The target was a CooT family nickel-binding protein from Thermoprotei. Its binding site was a largely helical surface, with adjoining loops, that mixed charged and hydrophobic side chains.

Target sequence: MCELTVKLSNGKEVLVTEDVLGTVYKYMRFSLTLEELTRELGLESWEEAYDFVKRFPAWIAWTPPSFFKYIKEKLCVEKKSTK

Starting antibody Fv: VH: QVQLVQSGAEVVKPGASVKVSCKASGYTDTNYFIHWVRQAPGQGLEWIGSINTGNGYANYAQKFQGRATLTVDTSISTAYMELSRLRSDDTAVYYCTRAPIGAEYRMDVWGKGTTVTVSS VL: DIVMTQTPLSLSVTPGQPASISCKSSQSFYYDYGPLYISWYLQKPGQSPQSLIYKASNRFSGVPDRFSGSGSGTDFTLKISRVEAEDVGVYYCGQSFLSPYTFGSGTKVEIK

The predicted pose of the binder on its target:
Amino acid sequence: MCELTVKLSNGKEVLVTEDVLGTVYKYMRFSLTLEELTRELGLESWEEAYDFVKRFPAWIAWTPPSFFKYIKEKLCVEKKSTK
Amino acid sequence: QVQLVQSGAEVVKPGASVKVSCKASGYTDTNYFIHWVRQAPGQGLEWIGSINTGNGYANYAQKFQGRATLTVDTSISTAYMELSRLRSDDTAVYYCTRAPIGAEYRMDVWGKGTTVTVSS
Amino acid sequence: DIVMTQTPLSLSVTPGQPASISCKSSQSFYYDYGPLYISWYLQKPGQSPQSLIYKASNRFSGVPDRFSGSGSGTDFTLKISRVEAEDVGVYYCGQSFLSPYTFGSGTKVEIK
């Protein structure tokens, strides 16, 4: 099964799981702070969390959890086709 | 066999501080969350806060903001919860519990609790 | 703070019979995010809490399959298909959507 990741400028990769999607949703649509985002994602600094937010595809942040599996599968098929 | 070993019972006076420890043993992961949850006599569970042991970032229930301090000493795999300006209604059993990075809600190991009694 | 309301507050069950515990949140979790944030715990007499269920329906390692969780929106349920003597204790639901994490008031399960 294909995995969706966000690659940071320092080379670190964050695996986009259903849990990560929920955390991003709380940050973008609720009161989760950048510091709290850093903590929940296990990143080392707020600068890394900010870099993550800038690189996270905004359209994924609008994806309900029930659709996430479908979207992930579609992206994996498209990625394989273009390689 | 991951275990969380907590420090022993404490009896303290109102206005004082207490510091409870929570040592992880038998672990395979280097970083995780430690949550602190208390239970007053005959009452339910109350979340105090959590700390990411990898980066030291803590989150607190607003009720405890300014009174509770969560810290970690990674050299001995020990997390601490310090509660200041104690009142009689802080008498409770204080639990630590562990969750993996990326899934803070998944509290998979619980300590046995530390009884803190605030008595004049 | 999100209030988690449990019903019933106590439950007396004949061994081998099913039991069902309800947990309702005071706040919507929006869309279908709710199940991500609901957990269930058991505190046996004289013991620390132990975790049973995370993400509304996923059992922790070592939890018997007679325990099952379900729910959506604001309404969540823990079911025990056949209650055994070792299942006695207080059951709590909890939410991890917003700080502070909050727990239900508990449901005491006893054997008749």

Heavy- and light-chain residues are marked HC and LC, and unmarked residues belong to the target. Numbering is sequential along each chain. All structures and outcomes were predicted, and none was measured.

## Mutant 1

The edit was HC tyrosine 105 to histidine. The tyrosine lay against Asp19 and hydrogen-bonded to it. The predicted verdict was a loss. No reliable binding pose emerged to explain it, and the starting design remained the parent sequence.

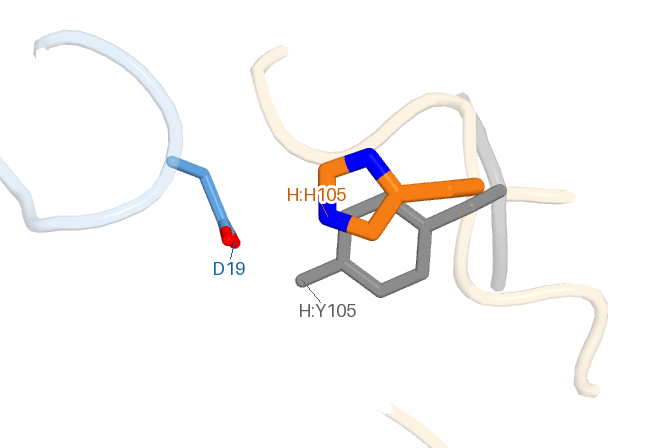
HC tyrosine 105 to histidine beside Asp19, with the old side chain gray, the new one orange and the target blue. Here and below, any dashes link polar atoms that lie close in one sampled model; the description keeps to bonds found in a majority of the models.

## Mutant 2

This mutant combined HC tyrosine 57 to phenylalanine, HC alanine 103 to tyrosine, LC phenylalanine 97 to leucine and LC leucine 98 to arginine. HC Tyr57 touched Glu35, Thr38 and Arg39, and LC Phe97 touched Tyr25, Lys26 and Phe30; the others only grazed the target. With these edits in place, predicted binding was weaker than for the parent sequence. The pose was uncertain, and no single edit could be blamed.

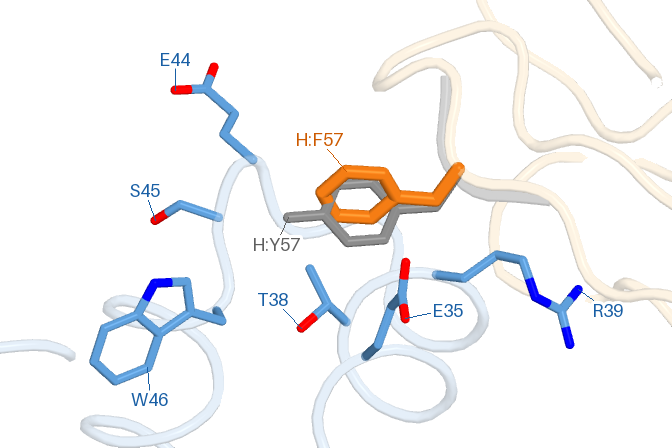
HC tyrosine 57 to phenylalanine, overlaid on the parent pose near Glu35, Thr38 and Arg39.

## Mutant 3

HC tyrosine 57 and HC asparagine 59, both against Arg39, were changed to tryptophan. Alongside came LC tyrosine 30 to isoleucine and LC tyrosine 31 to valine, replacing rings that touched Phe30 and Arg29, respectively. Swapping these in left a weaker predicted binder. Without a dependable pose, the cause stayed unclear.

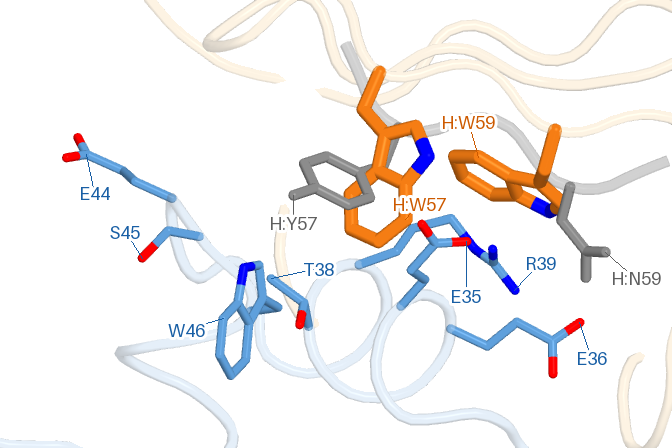
HC tyrosine 57 and HC asparagine 59 to tryptophan, near Glu35, Glu36 and Arg39.

## Mutant 4

HC asparagine 52 to glutamine lengthened a side chain that hydrogen-bonded to the Arg39 backbone. As a result, predicted affinity decreased. The complex could not be placed confidently, but that bond may require the shorter reach of asparagine.

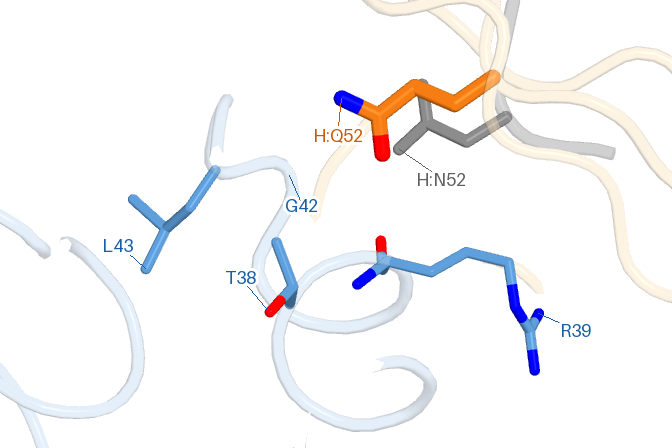
HC asparagine 52 to glutamine, near Thr38 and Arg39.

## Mutant 5

HC isoleucine 101 to tryptophan enlarged a residue that brushed Leu41 and Gly42. The computed verdict was a loss. No clear pose resulted; perhaps the large ring lacked room.

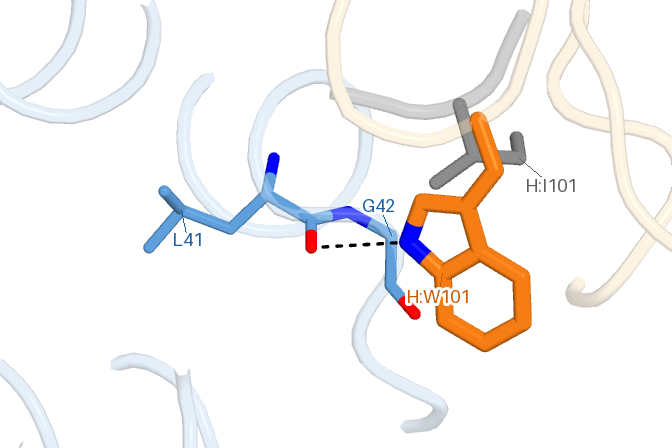
HC isoleucine 101 to tryptophan, near Leu41 and Gly42.

## Mutant 6

HC tyrosine 105 to arginine replaced the ring against Asp19 with a positive side chain. With arginine in place, modelled binding was weaker than for the parent sequence. The pose was unresolved, but opposite charge alone apparently could not substitute for the ring.

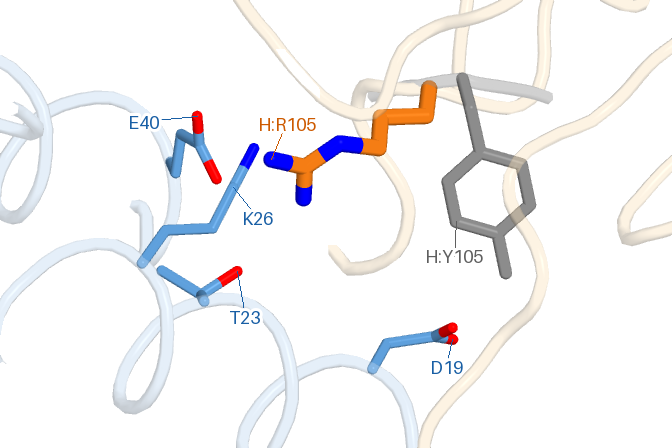
HC tyrosine 105 to arginine, overlaid on the parent pose near Asp19 and Glu40.

## Mutant 7

The edits were HC glycine 54 to lysine, HC tyrosine 57 to arginine, HC glycine 102 to glutamine and LC lysine 55 to arginine. The glycines made little or no contact, the tyrosine touched Glu35, Thr38 and Arg39, and LC Lys55 formed salt bridges with Glu18 and Asp19. Swapping these in gave a stronger predicted binder, which became the parent sequence.

HC Gln102 rested on Val20 and Leu41 and hydrogen-bonded to the Leu41 backbone. HC Arg57 bonded to the backbone of Glu44, a residue HC Lys54 only grazed. LC Arg55 kept both salt bridges and added packing against Glu18. Elsewhere, HC Ser50 and HC Asn52 lost their bonds to Arg39. Added packing and positive charge near acidic residues plausibly outweighed such losses, though no edit was isolated.

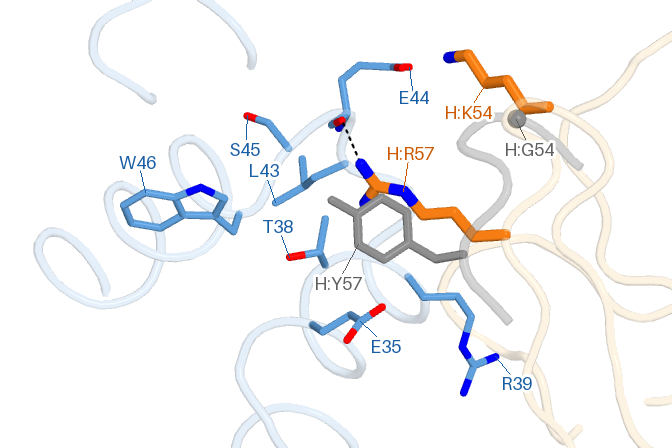
HC tyrosine 57 to arginine and HC glycine 54 to lysine, near Arg39, Leu43 and Glu44.

## Mutant 8

This mutant joined HC alanine 58 to valine, HC arginine 106 to aspartate, LC tyrosine 30 to phenylalanine and LC phenylalanine 97 to tyrosine. The alanine had no stable contact, the arginine formed a salt bridge with Asp19, and both rings touched Phe30. As a result of these edits, predicted affinity fell sharply. No trustworthy pose remained. Charge reversal beside Asp19 was a plausible cause, but was not tested alone.

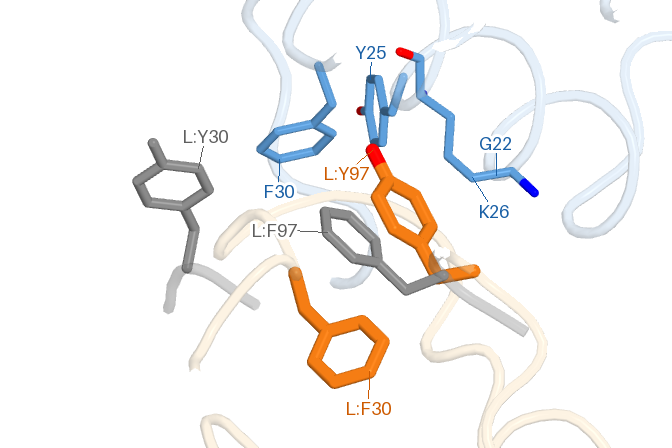
LC phenylalanine 97 to tyrosine and LC tyrosine 30 to phenylalanine, overlaid on the parent pose near Lys26 and Phe30.

## Mutant 9

HC asparagine 55 to tryptophan enlarged a residue that now only skimmed Leu43 and Glu44. The predicted verdict was a gain, and the edit joined the parent sequence. Tryptophan lay against both residues, HC Arg57 gained a bond to the Leu43 backbone, and HC Ser50 recovered its bond to Arg39. The broad ring probably covered this target loop better and steadied neighboring contacts.

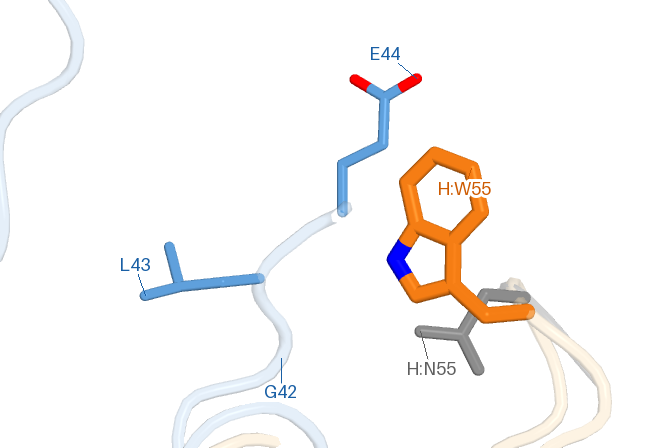
HC asparagine 55 to tryptophan, near Gly42, Leu43 and Glu44.

## Mutant 10

The edits were HC asparagine 59 to tyrosine, HC tyrosine 105 to histidine, LC tyrosine 33 to phenylalanine and LC tyrosine 37 to serine. The HC residues touched Arg39 and Asp19, respectively, while the LC tyrosines hydrogen-bonded to Arg29 and the Gly22 backbone. With these in place, predicted binding was far weaker than for the parent sequence. Both HC positions kept their contacts, whereas both LC positions lost their bonds and most or all of their packing, suggesting that the damage lay there.

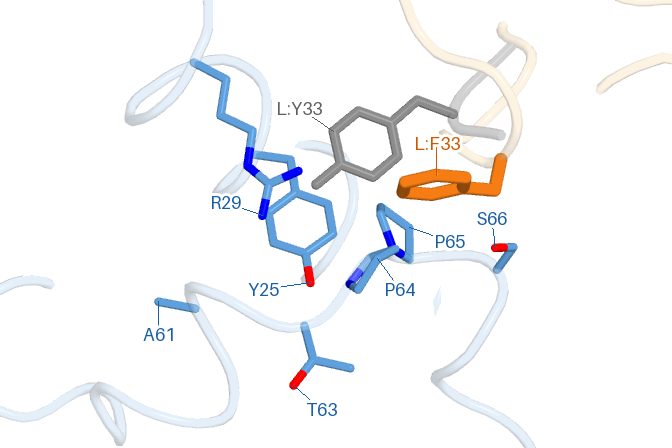
LC tyrosine 33 to phenylalanine, near Tyr25, Arg29 and Pro65.

## Mutant 11

HC serine 50 to asparagine altered a hydrogen-bond partner of Arg39. Swapping it in left a weaker predicted binder. Asparagine scarcely reached Arg39, which also lost its salt bridge with HC Glu104 and its packing with HC Asn59. The larger side chain may have fitted poorly there.

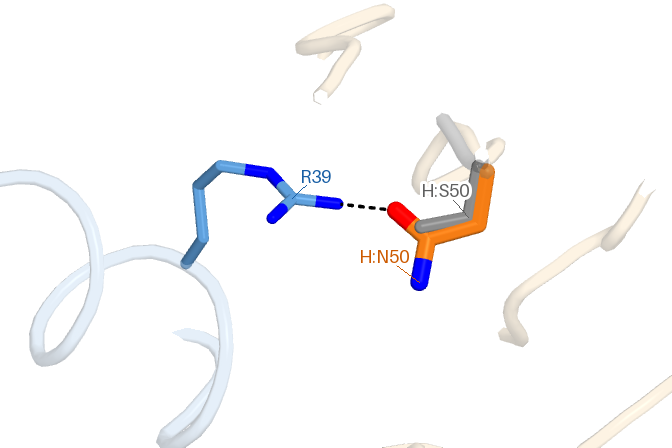
HC serine 50 to asparagine, beside Arg39.

## Mutant 12

HC glutamine 102 to glutamate changed the residue that lay on Val20 and Leu41 and bonded to the Leu41 backbone. As a result, computed affinity dropped steeply. No firm pose was found. Glutamate has a similar shape but cannot donate a hydrogen bond, and its charge probably suited this hydrophobic patch, flanked by acidic residues, poorly.

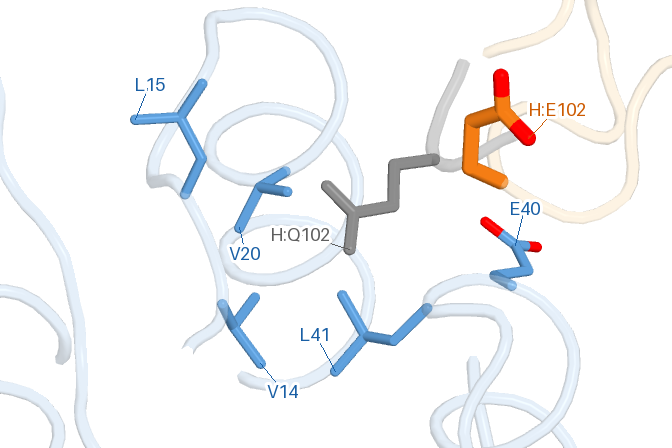
HC glutamine 102 to glutamate, near Val20, Glu40 and Leu41.

## Mutant 13

This mutant combined HC tryptophan 55 to asparagine, HC tyrosine 105 to histidine, LC arginine 55 to lysine and LC phenylalanine 97 to leucine. In order, the old residues touched Leu43 and Glu44; Asp19; Glu18 and Asp19; and Lys26 and Phe30. The predicted verdict was a large loss. HC Asn55 traded packing for a backbone bond, HC His105 only grazed Asp19, and LC Lys55 lacked the Glu18 salt bridge, while LC Leu97 kept its contacts. Several losses probably added up.

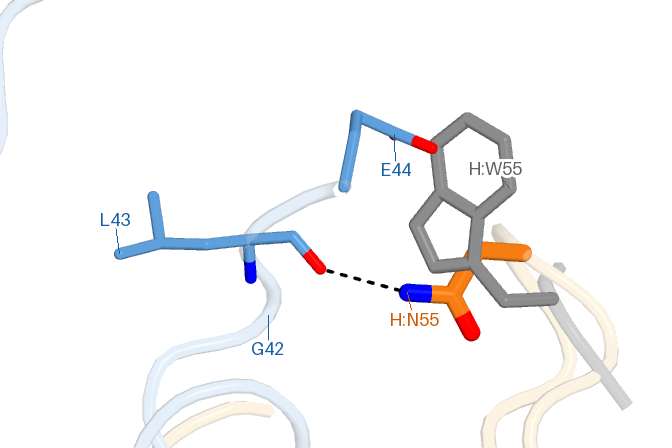
HC tryptophan 55 to asparagine, near Gly42, Leu43 and Glu44.

## Mutant 14

HC asparagine 59 to valine replaced a polar residue resting on Arg39. With valine in place, predicted binding was about the same as for the parent sequence, which was retained. Valine also rested on Arg39, suggesting that the amide was dispensable.

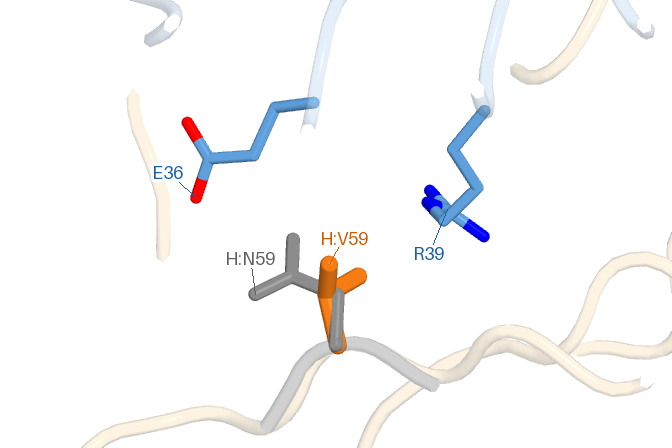
HC asparagine 59 to valine, near Glu36 and Arg39.

## Mutant 15

HC tyrosine 105 to histidine was made alone on the current parent sequence, where tyrosine still touched and hydrogen-bonded to Asp19. Swapping it in gave a stronger predicted binder, and the edit was carried forward. Histidine made the same contacts, so these did not explain the gain. The contrast with mutant 1 suggested that its effect depended on the edits adopted since.

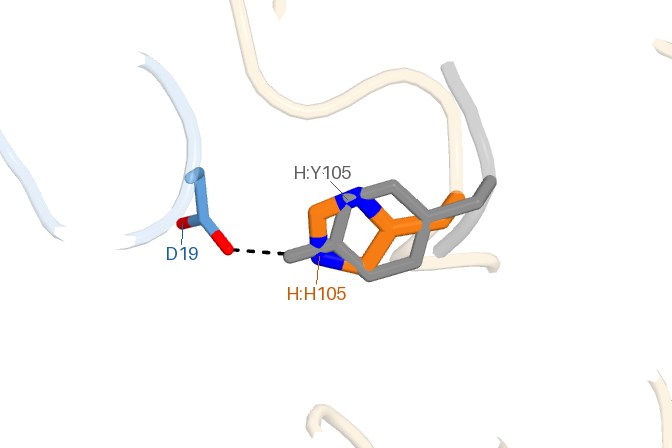
HC tyrosine 105 to histidine, beside Asp19.

## Mutant 16

HC serine 50 to asparagine was repeated on the new parent sequence, where serine still bonded to Arg39. As a result, predicted affinity decreased. This time asparagine kept the hydrogen bond, so losing that bond could not explain both outcomes. A preference for the smaller residue remained plausible.

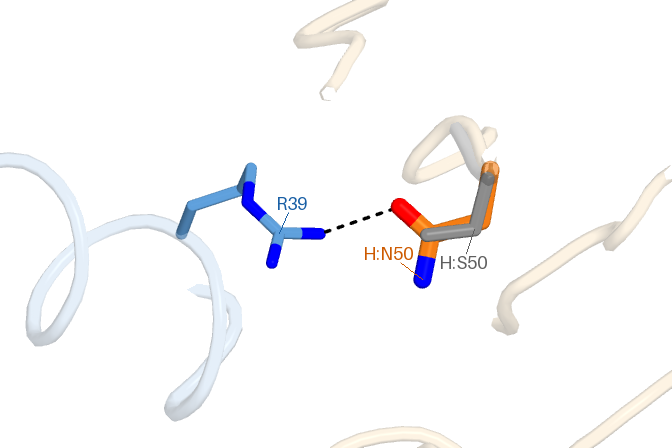
HC serine 50 to asparagine, next to Arg39.

## What the target favored

Mutant 15 was the best design, predicted to bind far better than the start, with moderate confidence in its modelled interface. It carried HC Lys54, HC Trp55, HC Arg57, HC Gln102, HC His105 and LC Arg55.

Final sequence: VH: QVQLVQSGAEVVKPGASVKVSCKASGYTDTNYFIHWVRQAPGQGLEWIGSINTKWGRANYAQKFQGRATLTVDTSISTAYMELSRLRSDDTAVYYCTRAPIQAEHRMDVWGKGTTVTVSS VL: DIVMTQTPLSLSVTPGQPASISCKSSQSFYYDYGPLYISWYLQKPGQSPQSLIYRASNRFSGVPDRFSGSGSGTDFTLKISRVEAEDVGVYYCGQSFLSPYTFGSGTKVEIK

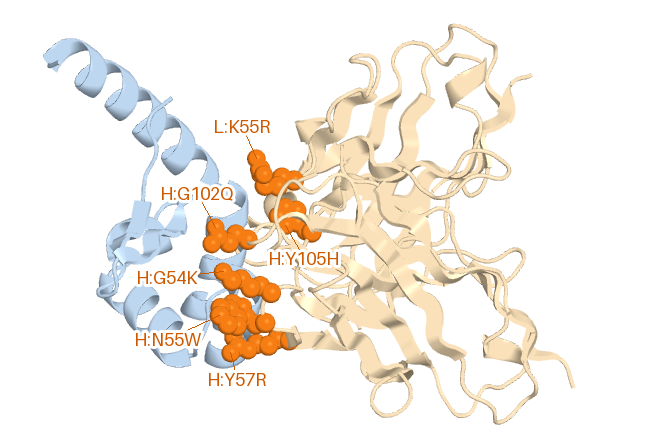
The final complex, with the target pale blue, the binder pale orange and side chains that differ from the start as orange spheres.

The predictions favored covering the target from Leu41 to Glu44 with packing and backbone hydrogen bonds, using a large aromatic at HC 55, a neutral amide at HC 102 and arginine at HC 57. They favored positive partners for Glu18 and Asp19, supplied by LC Arg55 and HC Arg106, although all three arginines were tested only in combinations. Histidine at HC 105 helped only in the improved background.

Around Arg39, the short polar HC Ser50 and HC Asn52 were preferred, while HC 59 tolerated valine. LC Tyr33 and LC Tyr37 appeared worth keeping for both their rings and their hydroxyls. The predictions argued against negative charge at HC 102 and probably HC 106, longer side chains at HC 50 and HC 52, and, in the starting background, tryptophan at HC 101 or arginine at HC 105.